Mutations in a nanobody directed at an SCP2 domain

Our target is an SCP2 domain-containing protein from Chloroflexota: MAGYESSAEMGKIISRWLELLSEDEAVKEGCKGYDVSVEFEIEDLDLFFHTHFHDGEFAGGLGEFPGEAMVELCMSSEIFDGMFSAELDSTSAAMSGELAFSGDVSAAMGLQSLQDDLNRIYLIARGESA

Our starting binder is this nanobody, numbered sequentially along the chain: EVQLVESGGGLVQPGGSLRLSCAASGRTGSIHRMAWYRQAPGKGRELVAGIGRFGHTNYADSVKGRFTISRDNAKNTLYLQMNSLRPEDTAVYYCAATDSMRSSGNRYSAGNFPYWGQGTLVTVSS

In silico complex, binder last:
């Protein structure tokens, strides 16, 4: 798991990740029938970003989710990197107190079905910035 | 439900130090963000410092380098170490907490905090 040194460094990679997600055909197919919004708080960098999976479409951006997200997650940059690079299990992180979760449990469980695609695209975005 | 009780306020000379404490009780395991606010006579309540569940801190520019916020999750206690105190630091200091990760606008906006203490007075005067 790699830590980020700044909000700007992580924000650049997250922006690219979100852009790639909006173009990915597996993500579009996998989120048909979904309406799930997630807000991420990266506590150590004071960085927010959000995702919204809506019936075969993806939207996302830096900053807080407009309105109330169905799922809210808080973690360090190192924990985020570990989870989305498939080095760290999200359930284990929550049980150890390294991940805080709030919101709709059913929505969060639905989001887990997309995790492999989310991880794949995150690794592409991270590799481009290396 | 969370109750917050501040202590440690008092009268101190300019350049002096004080340490404020805020004891939390009730459903303290759900506490997410905590903060210190202050209100000087005739002014609005303003953020002094905030701290997240995992220890990330945020400070008002006017107190950076002089004040240190910390929390002890095992004791459910929030602290504010105030050094190099100035007369303009005179105010009632309030402890605030939220059990929600949700926010409206800036996460340290006072409206995002449902739980408040009664306040403790800090007076900096020669």
């Amino acid at each position: 798991m790699a830590g980020y040194e700044s909000s700007a460094e992580m924000g650049k990679i997250i922006s690219r990740w979100l852009e790639l997600l909006s173009e990915d055909e597996a993500v579009k197919e996998g989120c048909k029938g979904y309406d799930v919004s997630v807000e991420f708080e990266i506590e150590d960098l004071d960085l927010f970003f959000h995702t919204h999976f809506h019936d075969g479409e993806f939207a996302g951006g830096l900053g807080e989710f407009p309105g109330e997200a169905m799922v809210e997650l808080c973690m360090s940059s190192e924990i985020f990197d570990g989870m989305f690079s498939a080095e760290l299990d999200s359930t284990s992180a929550a049980m150890s107190g390294e991940l805080a979760f709030s919101g709709d449990v059913s929505a969060a469980m639905g989001l887990q079905s997309l995790q492999d695609d989310l991880n794949r695209i995150y690794l592409i975005a991270r590799g481009e910035s290396a | 439900e969370v109750q917050l009780v501040e202590s440690g306020g008092g009268l101190v000379q300019p350049g002096g130090s004080l340490r404020l404490s805020c004891a939390a009780s009730g459903r303290t395991g759900s506490i997410h963000r905590m903060a210190w606010y202050r209100q000087a006579p005739g002014k609005g309540r303003e953020l002094v410092a905030g701290i997240g569940r995992f220890g990330h801190t945020n400070y008002a520019d006017s107190v950076k380098g002089r004040f240190t916020i910390s929390r002890d999750n095992a004791k459910n206690t929030l602290y504010l170490q105030m050094n190099s105190l100035r007369p303009e630091d005179t105010a009632v200091y309030y402890c605030a907490a939220t059990d929600s990760m949700r926010s409206s606008g800036n996460r340290y906006s006072a409206g995002n905090f449902p739980y408040w203490g009664q306040g403790t007075l800090v007076t900096v005067s020669s």

Every structure and effect we discuss comes from computational prediction, and none is measured.

We first put tyrosine in place of the binder's Ser103, and the predicted verdict is neutral for binding. In CDR3, the third binding loop, the serine hydrogen-bonds to target Glu64. Tyrosine instead bonds to target Asp46 and rests against it and Phe48. Nearby, binder Met101 trades target Ala100 and Ser102 for Glu39, Glu41 and Phe48. Gains and losses may cancel, and the starting sequence remains our working design.

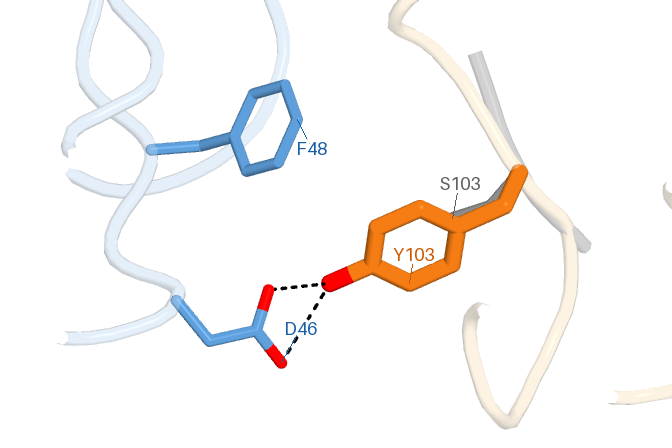
Tyrosine (orange) in place of binder Ser103 (gray), with target Asp46 and Phe48 (blue) and the old binder laid onto the new pose. In every panel, a dashed line is a polar contact in that particular model; the text follows the consensus of the predictions, so the two can differ.

Next, glycine in place of Arg33, together with tyrosine in place of Gly105, is predicted to make the binder less potent. Arg33, in CDR1, forms a salt bridge with target Glu41, while Gly105, in CDR3, only grazes target Glu64. The variant cannot be placed reliably. Lost charge or added bulk could be responsible, and we keep neither mutation.

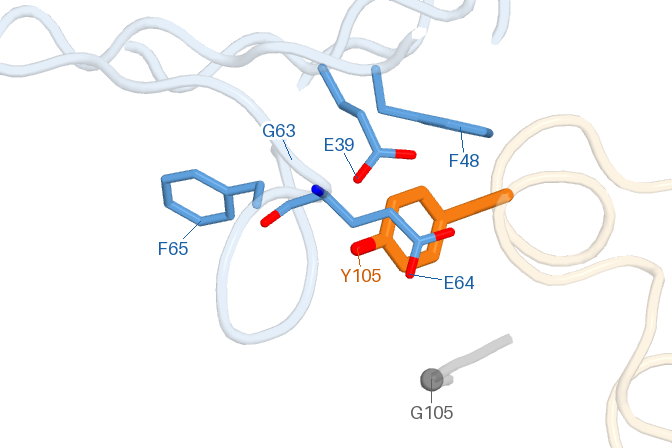
Tyrosine in place of Gly105, laid onto the earlier design's pose, near target Phe48, Glu64 and Phe65.

Carrying arginine in place of His32, the nanobody is expected to bind far more weakly than the working design. This CDR1 histidine hydrogen-bonds to target Glu41 and lies against Cys74. Arginine might seem a natural partner for glutamate, but no dependable structure emerges. Perhaps the site needs a compact ring more than a positive charge.

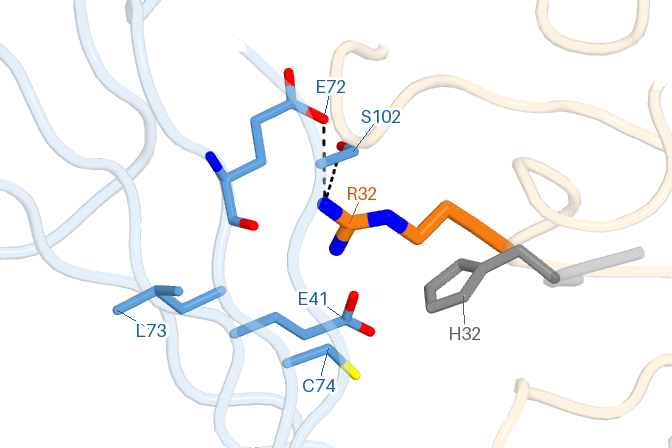
Arginine in place of His32, with target Glu41, Glu72 and Cys74.

With arginine in place of His56 and phenylalanine in place of Met101, the modelled interface becomes neither stronger nor weaker. In CDR2, arginine keeps histidine's hydrogen bond to the target's Asp44 backbone and reaches Asp46, but drops the backbone bond to Glu43. The new phenylalanine covers much of methionine's patch, gaining target Cys74 and losing target Phe101. Binder Arg107 also loses its salt bridge to target Glu41. These exchanges may balance, and we leave both mutations behind.

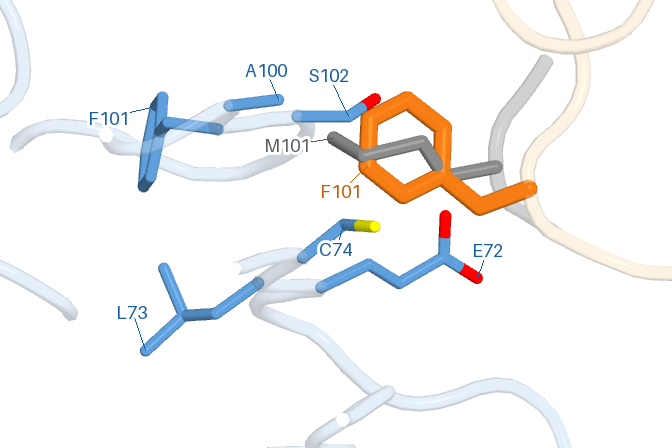
Phenylalanine in place of binder Met101, with target Glu72, Cys74, Ala100 and Ser102.

The next step puts tyrosine in place of Asn58, and the computed verdict is neutral. This CDR2 asparagine merely brushes target Asp46, and tyrosine finds no lasting partner. The position seems too peripheral for a larger side chain to help, so asparagine stays.

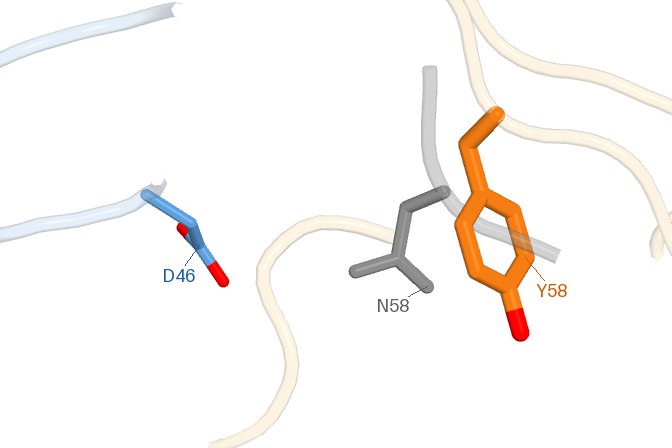
Tyrosine in place of Asn58, with target Asp46.

Tyrosine in place of His56 renders the binder more potent in the prediction. Like histidine, it makes a backbone hydrogen bond to target Glu43 and lies against Glu43 and Asp44. It gives up the bond to the Asp44 backbone but reaches target Ser76, while binder Met101 picks up target Leu73 and Cys74. The larger ring plausibly covers this surface more fully. Tyr56 enters the working design.

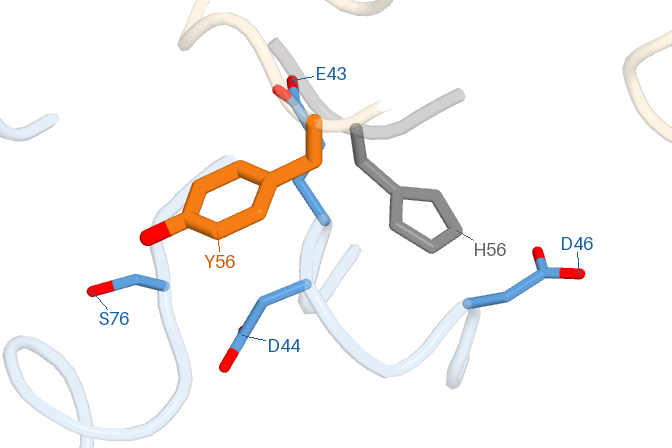
Tyrosine in place of His56, with target Glu43, Asp44, Asp46 and Ser76.

With leucine in place of Arg53, we have a predicted weaker binder than this new working design. The CDR2 arginine makes a backbone hydrogen bond to target Glu43 and leans on Ala100. Removing a positive charge near an acidic surface could matter, but the variant has no trustworthy pose, so the cause stays open.

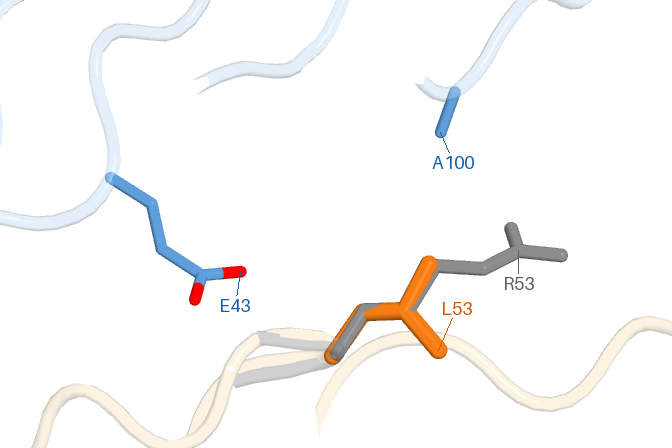
Leucine in place of Arg53, with target Glu43 and Ala100.

When we put isoleucine in place of Met101, the computed interface weakens. Methionine spans target Glu72, Leu73, Cys74, Ala100 and Ser102, and isoleucine lets go of Leu73 and Ser102. Binder Gly55 and Tyr56 also lose their backbone bonds to target Glu43, suggesting that a poorer fit in CDR3 can unsettle CDR2.

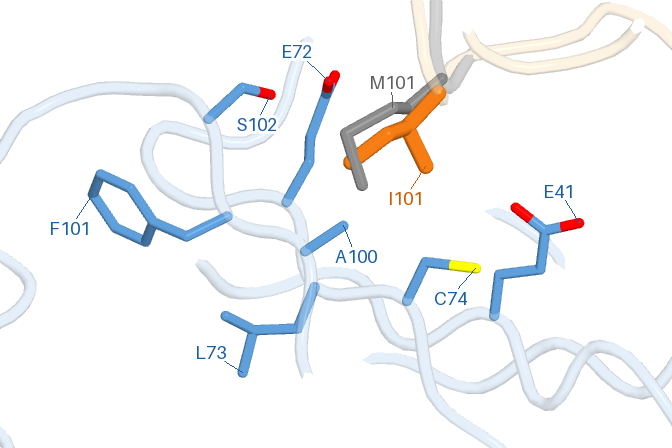
Isoleucine in place of Met101, with target Glu72, Leu73, Cys74, Ala100 and Ser102.

For proline in place of Met101, the predicted verdict is destabilizing for binding. We get no reliable arrangement to inspect. Proline lacks methionine's reach across the target's strands and also restricts the loop's backbone, and either could account for the loss.

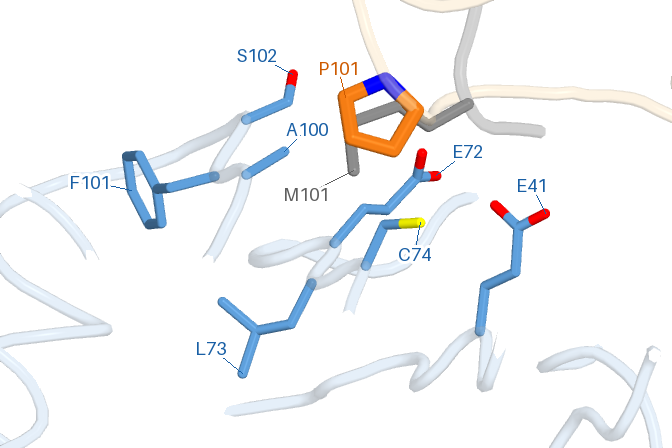
Proline in place of Met101, with target Glu41, Glu72, Cys74 and Ala100.

Leucine in place of Met101 is expected to leave the binder less potent. It occupies nearly the same patch, losing target Cys74 and gaining target Phe101, so the contacts alone explain little. Being hydrophobic is apparently not enough here, and methionine's length and flexibility may help it fit.

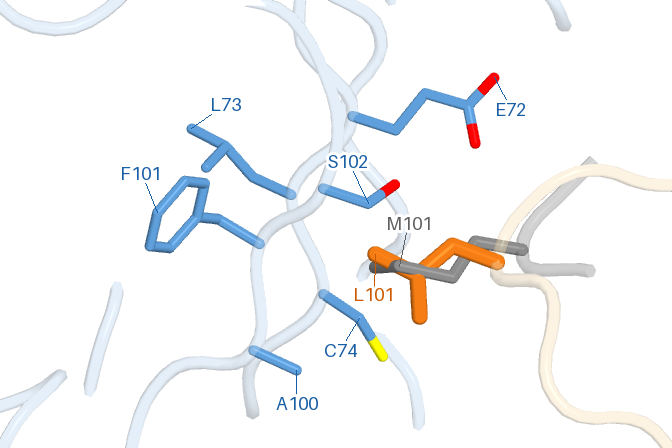
Leucine in place of binder Met101, with target Glu72, Leu73, Cys74 and Phe101.

Carrying histidine in place of Phe54, the nanobody is predicted to be a far weaker binder. This CDR2 phenylalanine nestles among target Glu43, Cys74, Glu98, Leu99 and Ala100, with a backbone hydrogen bond to Glu43. The variant's placement is uncertain, but a smaller, more polar ring is probably a poor substitute in such close packing.

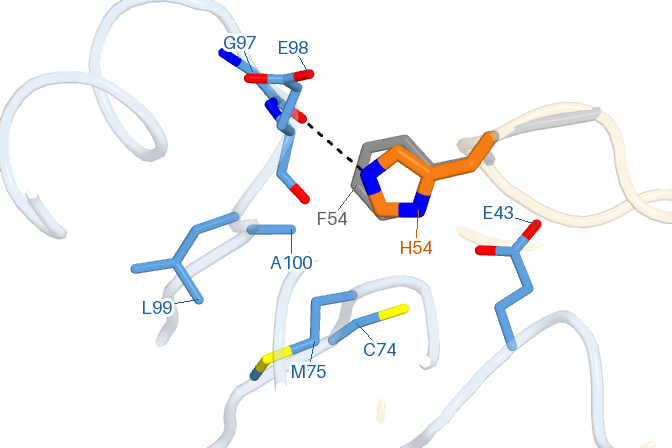
Histidine in place of Phe54, with target Glu43, Cys74, Glu98, Leu99 and Ala100.

With aspartate in place of Tyr56, the modelled interface becomes far weaker. Tyrosine lies against target Glu43, Asp44 and Ser76, whereas aspartate yields no convincing complex. Histidine, arginine and tyrosine have all been accommodated here, so the likely trouble is a short, negatively charged side chain facing acidic neighbours.

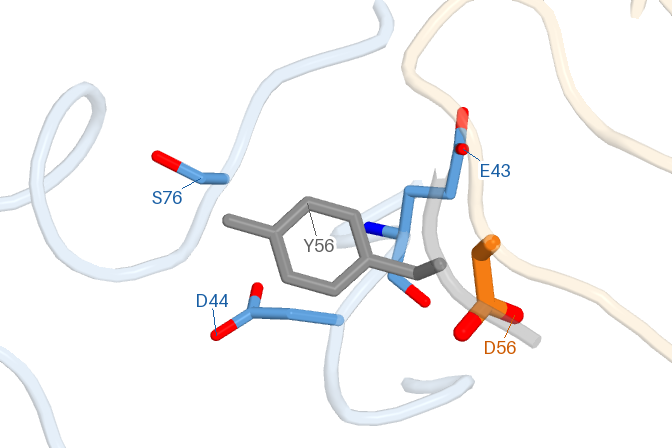
Aspartate in place of Tyr56, with target Glu43, Asp44 and Ser76.

Now take aspartate in place of Met101 along with tyrosine in place of Ser104. The computed verdict is strongly destabilizing for binding. Ser104, also in CDR3, hardly meets target Glu64, and the variant's contacts cannot be read with confidence. Aspartate could sacrifice methionine's packing and repel target Glu72, but we cannot separate its effect from the tyrosine's.

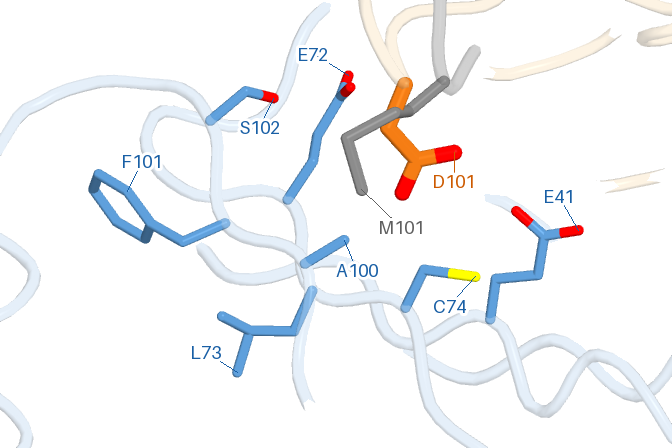
Aspartate in place of Met101, with target Glu41, Glu72, Cys74 and Ala100.

Isoleucine in place of Arg53, combined with leucine in place of Met101, renders the binder far less potent in the prediction. Both original residues touch target Ala100, and no credible pose emerges without them. Leu101 alone costs less, which suggests that Ile53 adds to the damage in this pairing. The working design still carries only Tyr56 as a mutation.

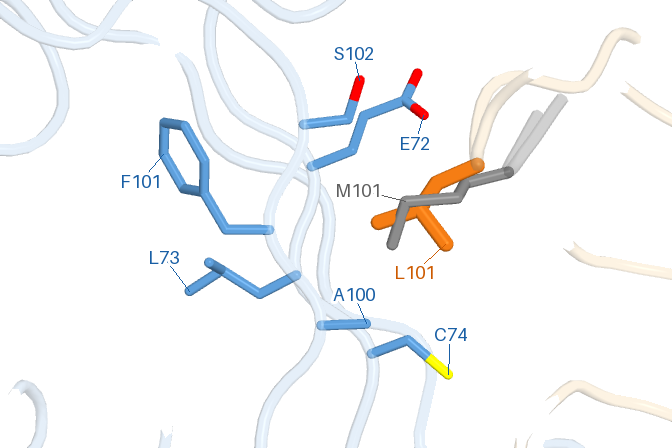
Leucine in place of Met101, with target Glu72, Cys74, Ala100 and Ser102.

Carrying isoleucine in place of Arg53 and phenylalanine in place of Tyr108, the nanobody is expected to bind far more strongly than the working design. Ile53 keeps the backbone bond to target Glu43, which needs no arginine side chain, and loses the contact with Ala100. Neither ring at position 108, in CDR3, touches the target consistently. The contacts do not explain this gain, and without testing Phe108 alone we can credit only the pair. Both join Tyr56 in the working design.

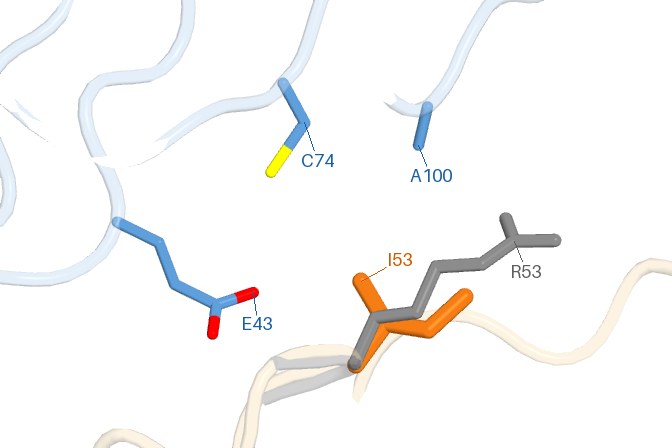
Isoleucine in place of Arg53, with target Glu43, Cys74 and Ala100.

With valine in place of Ser103, the predicted interface grows stronger. In the current working design, serine only skims target Phe48 and Glu64. Valine settles against Phe48, although binder Arg102 loses a hydrogen bond to the target's Phe65 backbone. A small nonpolar group plausibly suits that aromatic surface. Tyrosine also reaches Phe48, without benefit, but it is bulkier and its test uses a different background. We keep Val103.

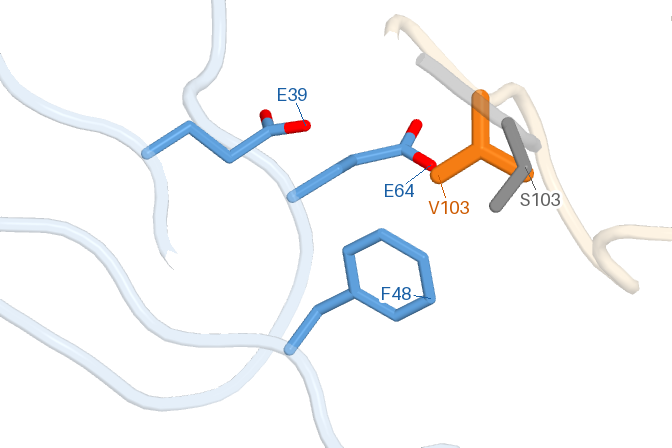
Valine in place of Ser103, with target Glu39, Phe48 and Glu64.

For histidine in place of Gly105, the modelled verdict is destabilizing for binding. Glycine now makes a backbone hydrogen bond to target Glu64, which histidine scarcely contacts, and binder Gly55 loses its backbone bond to target Glu43. Having no side chain may let the loop approach closely, so glycine stays.

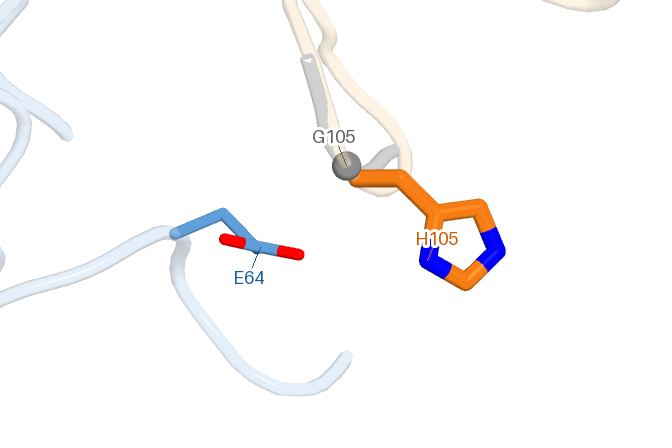
Histidine in place of Gly105, with target Glu64.

Our best design overall therefore carries Ile53, Tyr56, Val103 and Phe108. Its interface is modelled with confidence, and it is predicted to bind far better than the start.

Here is its sequence: EVQLVESGGGLVQPGGSLRLSCAASGRTGSIHRMAWYRQAPGKGRELVAGIGIFGYTNYADSVKGRFTISRDNAKNTLYLQMNSLRPEDTAVYYCAATDSMRVSGNRFSAGNFPYWGQGTLVTVSS

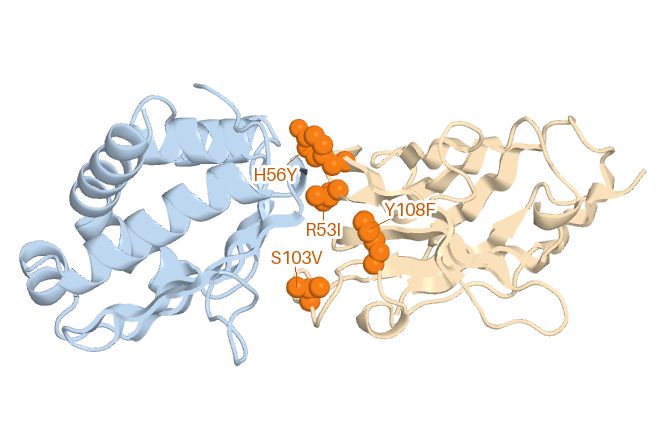
The whole final complex, with the target pale blue, the binder pale orange and the side chains that differ from the start as orange spheres.

So what does this target want from a binder? The predictions favor polar partners for its acidic residues. Binder positions 53 to 56 make backbone hydrogen bonds to target Glu43. The binder's His32 and Arg33 engage target Glu41, and its Arg107 forms salt bridges with target Glu41 and Asp46.

Around these, they favor well-fitted packing: phenylalanine at binder position 54 against target Cys74, Met75 and Leu99, tyrosine at 56 reaching target Ser76, methionine at 101 across the target's strands, and valine at 103 against target Phe48. They also favor the binder's Ile53 and Phe108 when taken together.

On the binder, they argue against aspartate at 56, histidine at 54, arginine at 32 and bulk at 105. At 101, leucine, isoleucine and proline all fall short of methionine, while phenylalanine appears tolerated and aspartate disfavored, though we see each of those only alongside another mutation.